# Fitting a minibinder to a tryptophan-rich site on a DUF2255 protein

A tryptophan in one of the target's helices marks this site, with two more tryptophans, a tyrosine and several arginines in the loops around it. The target is a DUF2255 family protein from Actinomycetes, and the binder is a helical minibinder of 80 residues.

Target sequence: MLVPGGHATTIGDMTWTADEVGLIGAAGELEIAVRRTDGSLRRWVPIWVVVVGPQVYVRSWYRRDTGWFGQVLRTSRAAIRVPGLQADVAVSDVGVSMRAEVDAAYTSKYGPAGAESMVTDAAAATTLRLSRVAL

Starting binder: SEGETEEERQRRLAEDVEDLYDRLSQPVPDPEKIFREAMRLIKKLKPKAKERYIDRLAAPIKEIEGDKFADVLEEVEALR

All structures and effects described here come from computation, and none is measured in an experiment. Each step mutates the incumbent, the best design so far, and is compared with it.

## The first helix and the loop that follows

Step 1 makes D22I in the binder's first helix, and predicted affinity is much lower. Asp22 lies against the target's Val45, Gly67 and Trp68, the helical tryptophan, and hydrogen-bonds to the Trp68 backbone. An isoleucine side chain cannot make that bond, a plausible cause of the loss, although the variant has no reliable modelled position to confirm it.

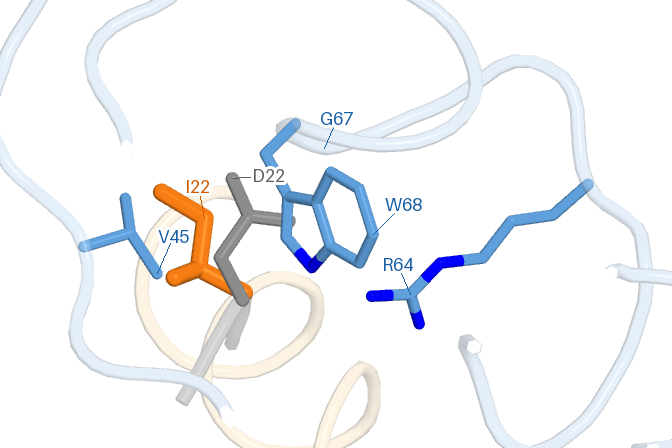
D22I beside target Val45, Gly67 and Trp68, with the old side chain in gray, the new one in orange and target residues in blue. Only one of the repeated predictions is pictured each time, with dashes for its possible hydrogen bonds; the text counts only contacts that most of the models share.

Step 2, Q26E in the following loop, is expected to reduce affinity sharply. Gln26 rests on target Ile47 and hydrogen-bonds to the backbone of Trp48 and Arg59. Glutamate has nearly the same shape, but it is charged and its side chain cannot donate a hydrogen bond. The variant's placement is uncertain, so a mismatch with the target backbone remains an inference.

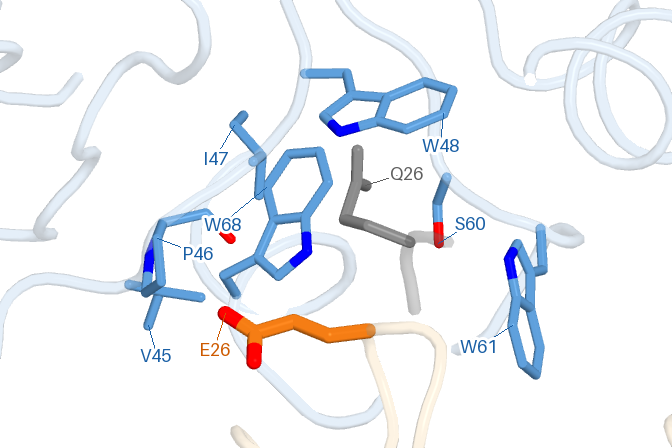
Q26E with target Ile47, Trp48, Ser60 and Trp61.

In step 3, the neighbouring mutation P27Y is predicted to impair binding. Pro27 nestles against the target's Trp48, Trp61 and Met118, whereas the tyrosine variant yields no trustworthy complex. Proline is compact and restricts the backbone, so it may both fit this surface and steady the binder's loop.

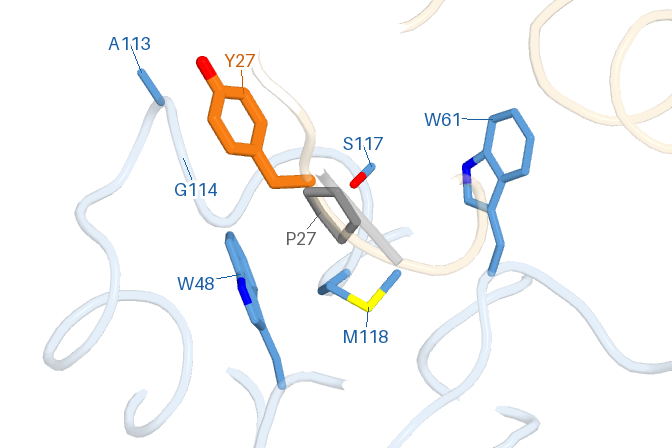
P27Y among target Trp48, Trp61, Ser117 and Met118.

Step 4 returns to the first helix with D22W, and predicted affinity falls steeply. The bulky indole cannot accept a hydrogen bond as aspartate can, so the link to the backbone of target Trp68 is probably lost. Crowding may contribute, but the model does not settle where this variant sits.

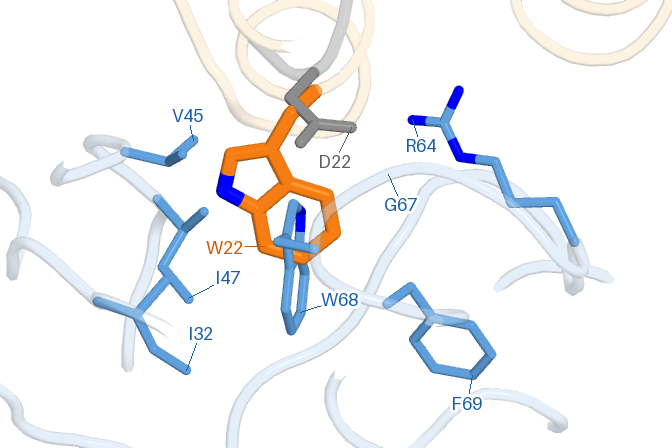
D22W laid onto the incumbent's pose, near target Ile32, Val45, Ile47 and Trp68.

Step 5 places S25R one turn further along and is predicted to impair binding severely. Ser25 makes a backbone-to-backbone hydrogen bond with target Trp61 and also bonds to Trp68. Two backbones this close probably leave little room for arginine, though there is no dependable structure of the variant to inspect. The starting design remains the incumbent.

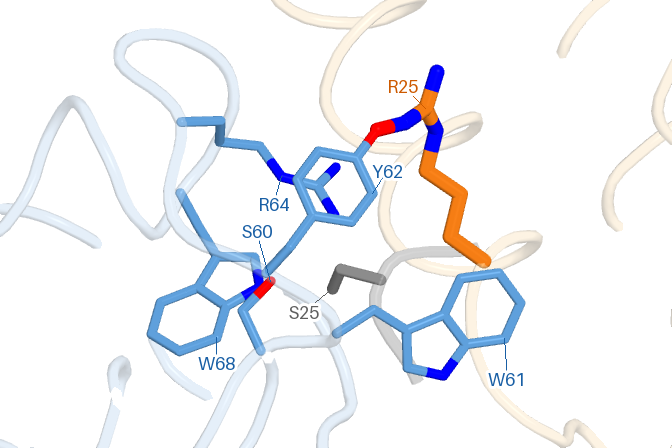
S25R beside target Ser60, Trp61, Arg64 and Trp68.

## The third helix opposite target Trp61 and Tyr62

With P60F in step 6, predicted affinity is much higher. Pro60, in the binder's third helix, touches target Tyr62, while the new phenylalanine lies against Trp61. An aromatic ring offers a broad nonpolar face to the indole, and removing a proline may also regularize the helix. P60F is carried forward.

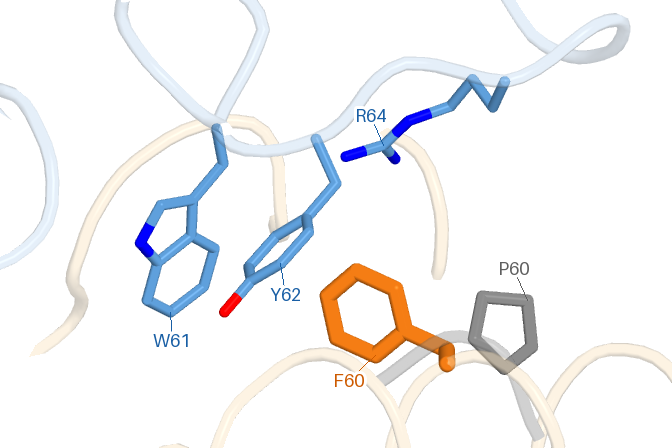
P60F facing target Trp61, Tyr62 and Arg64.

## The helix-loop junction and its flanks

Step 7 combines E15Q and S25D, which together are expected to reduce affinity greatly. In the first helix, Glu15 contacts target Arg43 and bonds to it through its own backbone, but Gln15 only grazes it. Asp25 hydrogen-bonds to target Ser60, Trp68 and the Trp61 backbone, and forms a salt bridge with Arg64. However, serine's backbone-to-backbone bond is gone, as are the contact from binder Asp19 to target Arg43 and the bond from binder Arg56 to target Thr66. The new polar contacts may not repay the cost of burying a charge, but neither mutation can be blamed alone.

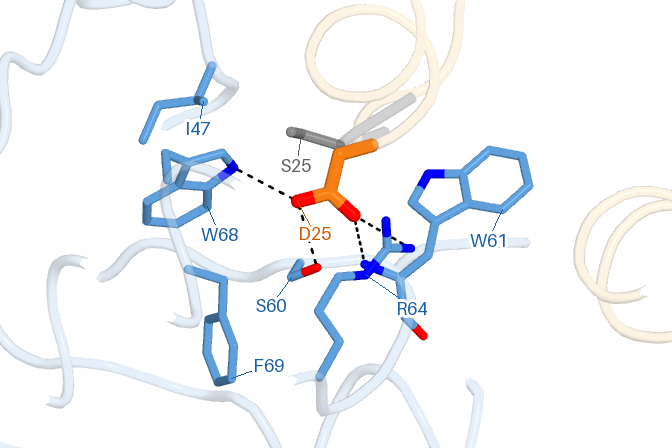
S25D with target Ser60, Trp61, Arg64 and Trp68.

D22A, in step 8, gives a far lower predicted affinity. Alanine lacks the carboxylate that meets the backbone of target Trp68, and the variant cannot be placed with confidence. Since a small residue fares badly here too, bulk alone is unlikely to explain the earlier losses at this position.

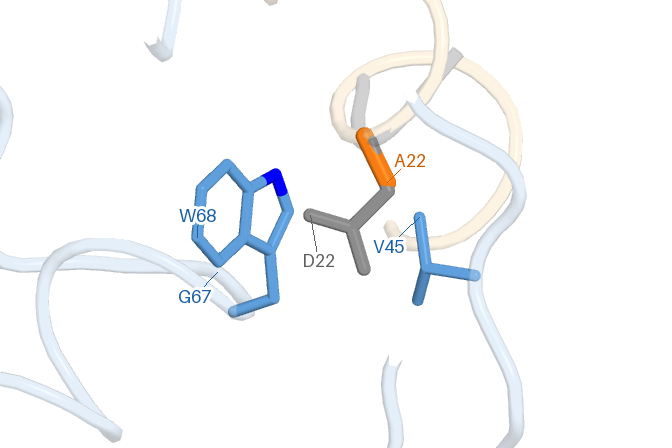
D22A laid onto the incumbent's pose, beside target Val45, Gly67 and Trp68.

Step 9 tries Q26M, and predicted affinity is essentially unchanged. Methionine gives up glutamine's bond to the target Trp48 backbone and spreads across Glu29, Pro46, Ile47 and Trp48. Elsewhere, binder Glu18 gains links to target Arg64 and Thr66, while binder Ser25 loses its backbone bond to target Trp61 and binder Arg56 its packing against target Thr66. Broader packing by an uncharged side chain may offset the lost bonds, an option glutamate presumably lacks. Gln26 stays.

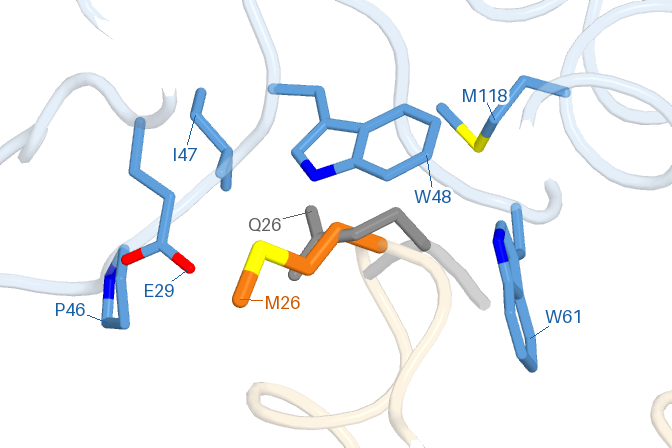
Q26M against target Glu29, Pro46, Ile47 and Trp48.

Step 10 pairs Q26M with F60V and leaves predicted affinity about level. Met26 covers the same target residues as before, and Val60 touches target Tyr62 in place of Trp61. Comparison with step 9 suggests that position 60 need not be aromatic, at least alongside Met26. Proline also touches Tyr62, so the contacts do not explain why valine does well, and simply removing proline may account for much of step 6. Neither mutation is kept.

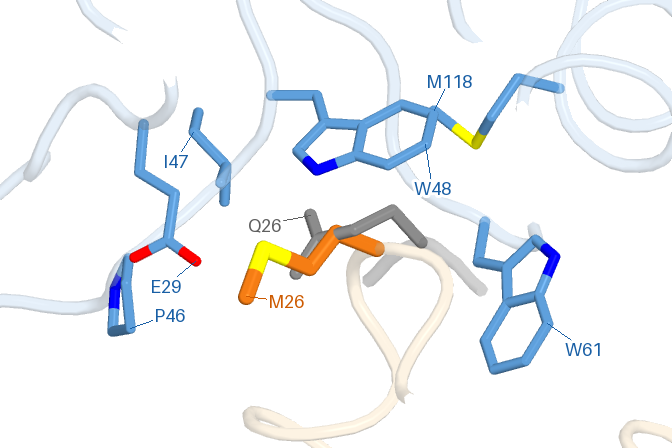
Q26M in the double variant, with target Glu29, Pro46, Ile47 and Trp48.

Step 11 introduces P27V and F60K, a pair predicted to impair binding heavily. In the incumbent, Pro27 rests on target Trp48 and Met118, and Phe60 on target Trp61. No convincing arrangement emerges for the variant. A looser loop or a charge at a nonpolar contact could be responsible, and this step cannot separate them.

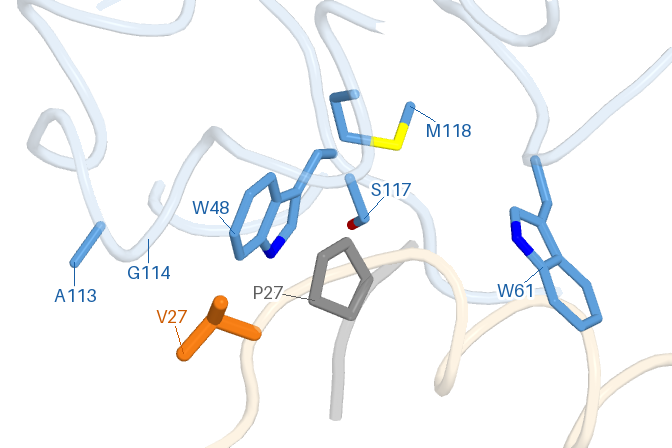
P27V near target Trp48, Trp61 and Met118.

## Along the third helix

The mutation I64L in step 12 makes little difference to predicted affinity. Ile64 touches target Trp61 and Tyr62, while leucine keeps only Trp61. Binder Glu18 gains links to target Arg64 and Thr66, and binder Gln26 bonds to the target Pro46 backbone, yet these additions bring no clear benefit. The incumbent stands.

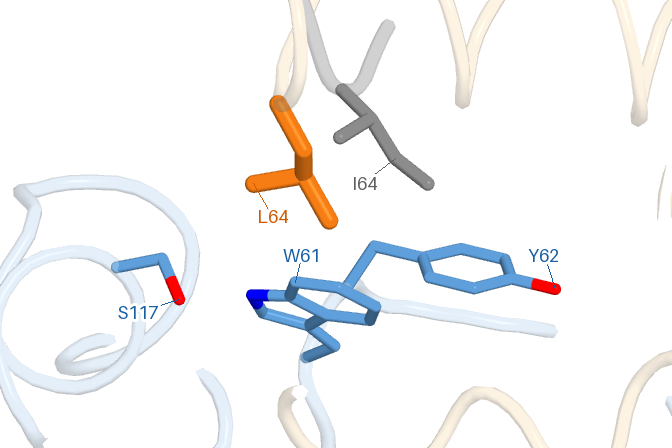
I64L beside target Trp61, Tyr62 and Ser117.

Step 13 makes R56E and I64K together and is expected to enhance affinity. Arg56 touches and hydrogen-bonds to target Thr66, whereas Glu56 has no consistent partner, and Lys64 only brushes target Trp61. The binder also shifts. Its Arg12 reaches target Asp38 in a salt bridge, close to the like-charged Arg36. Meanwhile binder Asp19 loses its salt bridge to target Arg43, binder Asp22 its contact with target Val45, and binder Ser25 its bond to target Trp68.

These contacts do not readily explain the gain. Glutamate may suit an arginine-rich surface better than arginine does, but neither mutation is tested alone. Both are carried forward.

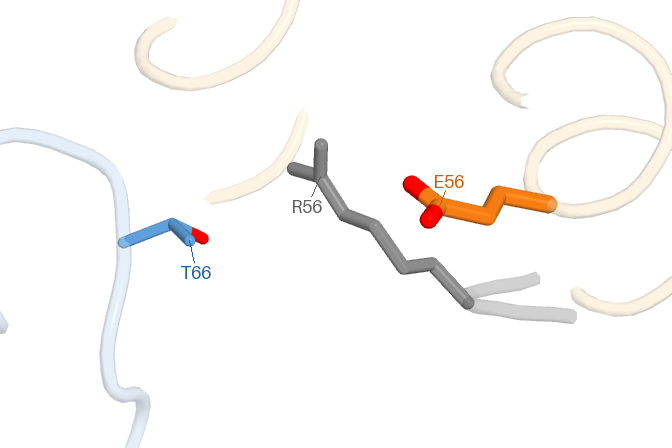
R56E with target Thr66.

## Both helices along the target's Arg43 to Trp68 stretch

Step 14 puts D19Y in the first helix and is predicted to improve binding. In the shifted incumbent, Asp19 forms a salt bridge with target Arg42, touches Arg43, Val45 and Gly67, and bonds to the Trp68 backbone. Tyrosine instead lies across target Arg43, Val45 and Pro46, whose hydrocarbon surfaces plausibly suit a flat ring. Binder Tyr21 now meets target Arg64, binder Asp22 and Ser25 recover the contacts lost in step 13, and binder Arg12 lets go. The tyrosine may therefore also help reseat the helix. D19Y joins the incumbent.

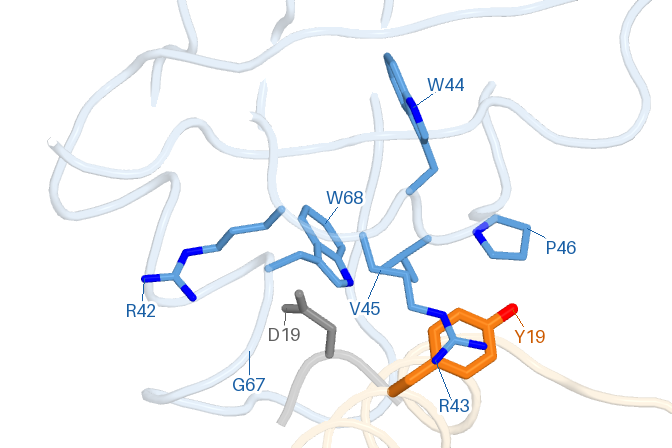
D19Y alongside target Arg42, Arg43, Val45 and Pro46.

Predicted affinity holds roughly steady in step 15, with K64R in the binder's third helix. By now Lys64 bonds to the backbone of target Trp61 and lies against Trp61 and Tyr62. Arginine keeps both Trp61 interactions and drops Tyr62. Either long, positively charged donor seems adequate, and lysine is retained.

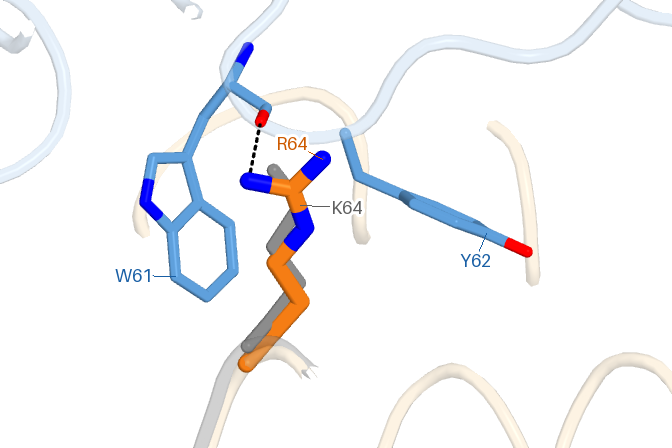
K64R next to target Trp61 and Tyr62.

Step 16 makes D22F, and predicted affinity is lower. Here Asp22 touches target Val45, Gly67 and Trp68, bonds to the Trp68 backbone and forms a salt bridge with target Arg64. Phenylalanine trades the polar links for packing against target Ile32, Val34, Val45, Ile47 and Trp68. Binder Glu15 and Leu24 gain polar contacts, but binder Gln26 loses its packing against target Trp48, and binder Glu56 a bond to target Tyr62. The loss is milder than with isoleucine, tryptophan or alanine, perhaps because the ring partly compensates, although the incumbent also differs. Asp22 stays.

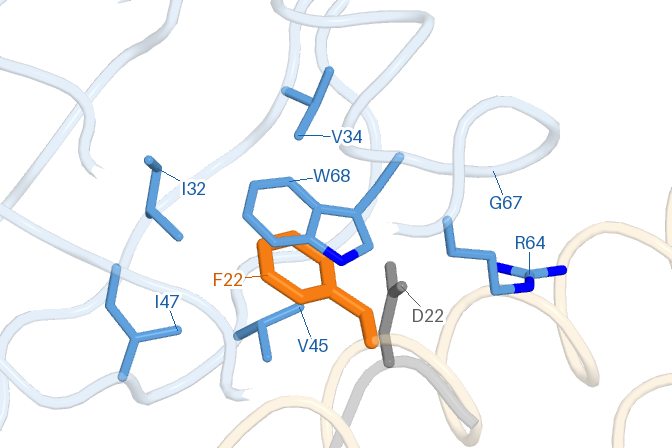
D22F among target Ile32, Val34, Val45, Ile47 and Trp68.

## The interface as a whole

The best design is the one from step 14, carrying D19Y, R56E, P60F and I64K. Its predicted affinity is much higher than that of the start, and its interface is modelled with confidence.

Final binder: SEGETEEERQRRLAEDVEYLYDRLSQPVPDPEKIFREAMRLIKKLKPKAKERYIDELAAFIKEKEGDKFADVLEEVEALR

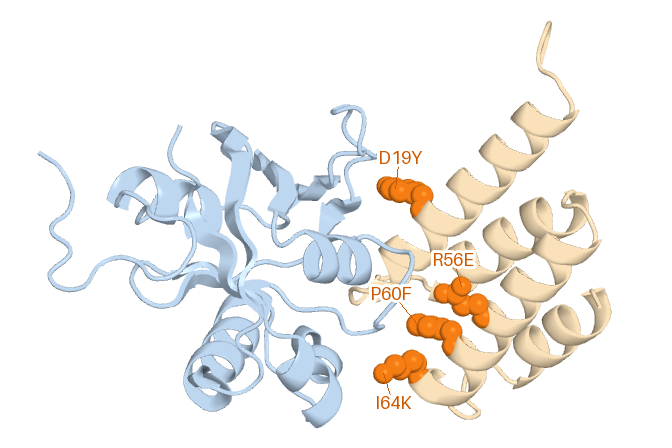
The final complex, with the target in pale blue, the binder in pale orange and the side chains that differ from the start as orange spheres.

The predictions favor a binder built around the end of its first helix and the adjoining loop. Aspartate is preferred at position 22, where it bonds to the backbone of target Trp68, and a small serine at 25, close to the backbone of target Trp61. Position 26 takes an uncharged glutamine or methionine against target Ile47 and Trp48, and position 27 a compact proline against target Trp48 and Met118.

Around this core, they favor tyrosine at 19 over target Arg43, Val45 and Pro46, and a nonpolar residue at 60, either phenylalanine or, alongside Met26, valine. Glutamate at 56 and lysine or arginine at 64 are supported as a pair. In the final model, Glu56 meets target Tyr62 and Arg64, and Lys64 bonds to the target Trp61 backbone.

The predictions argue against nonpolar replacements at 22, arginine and possibly aspartate at 25, glutamate at 26, tyrosine at 27 and proline at 60.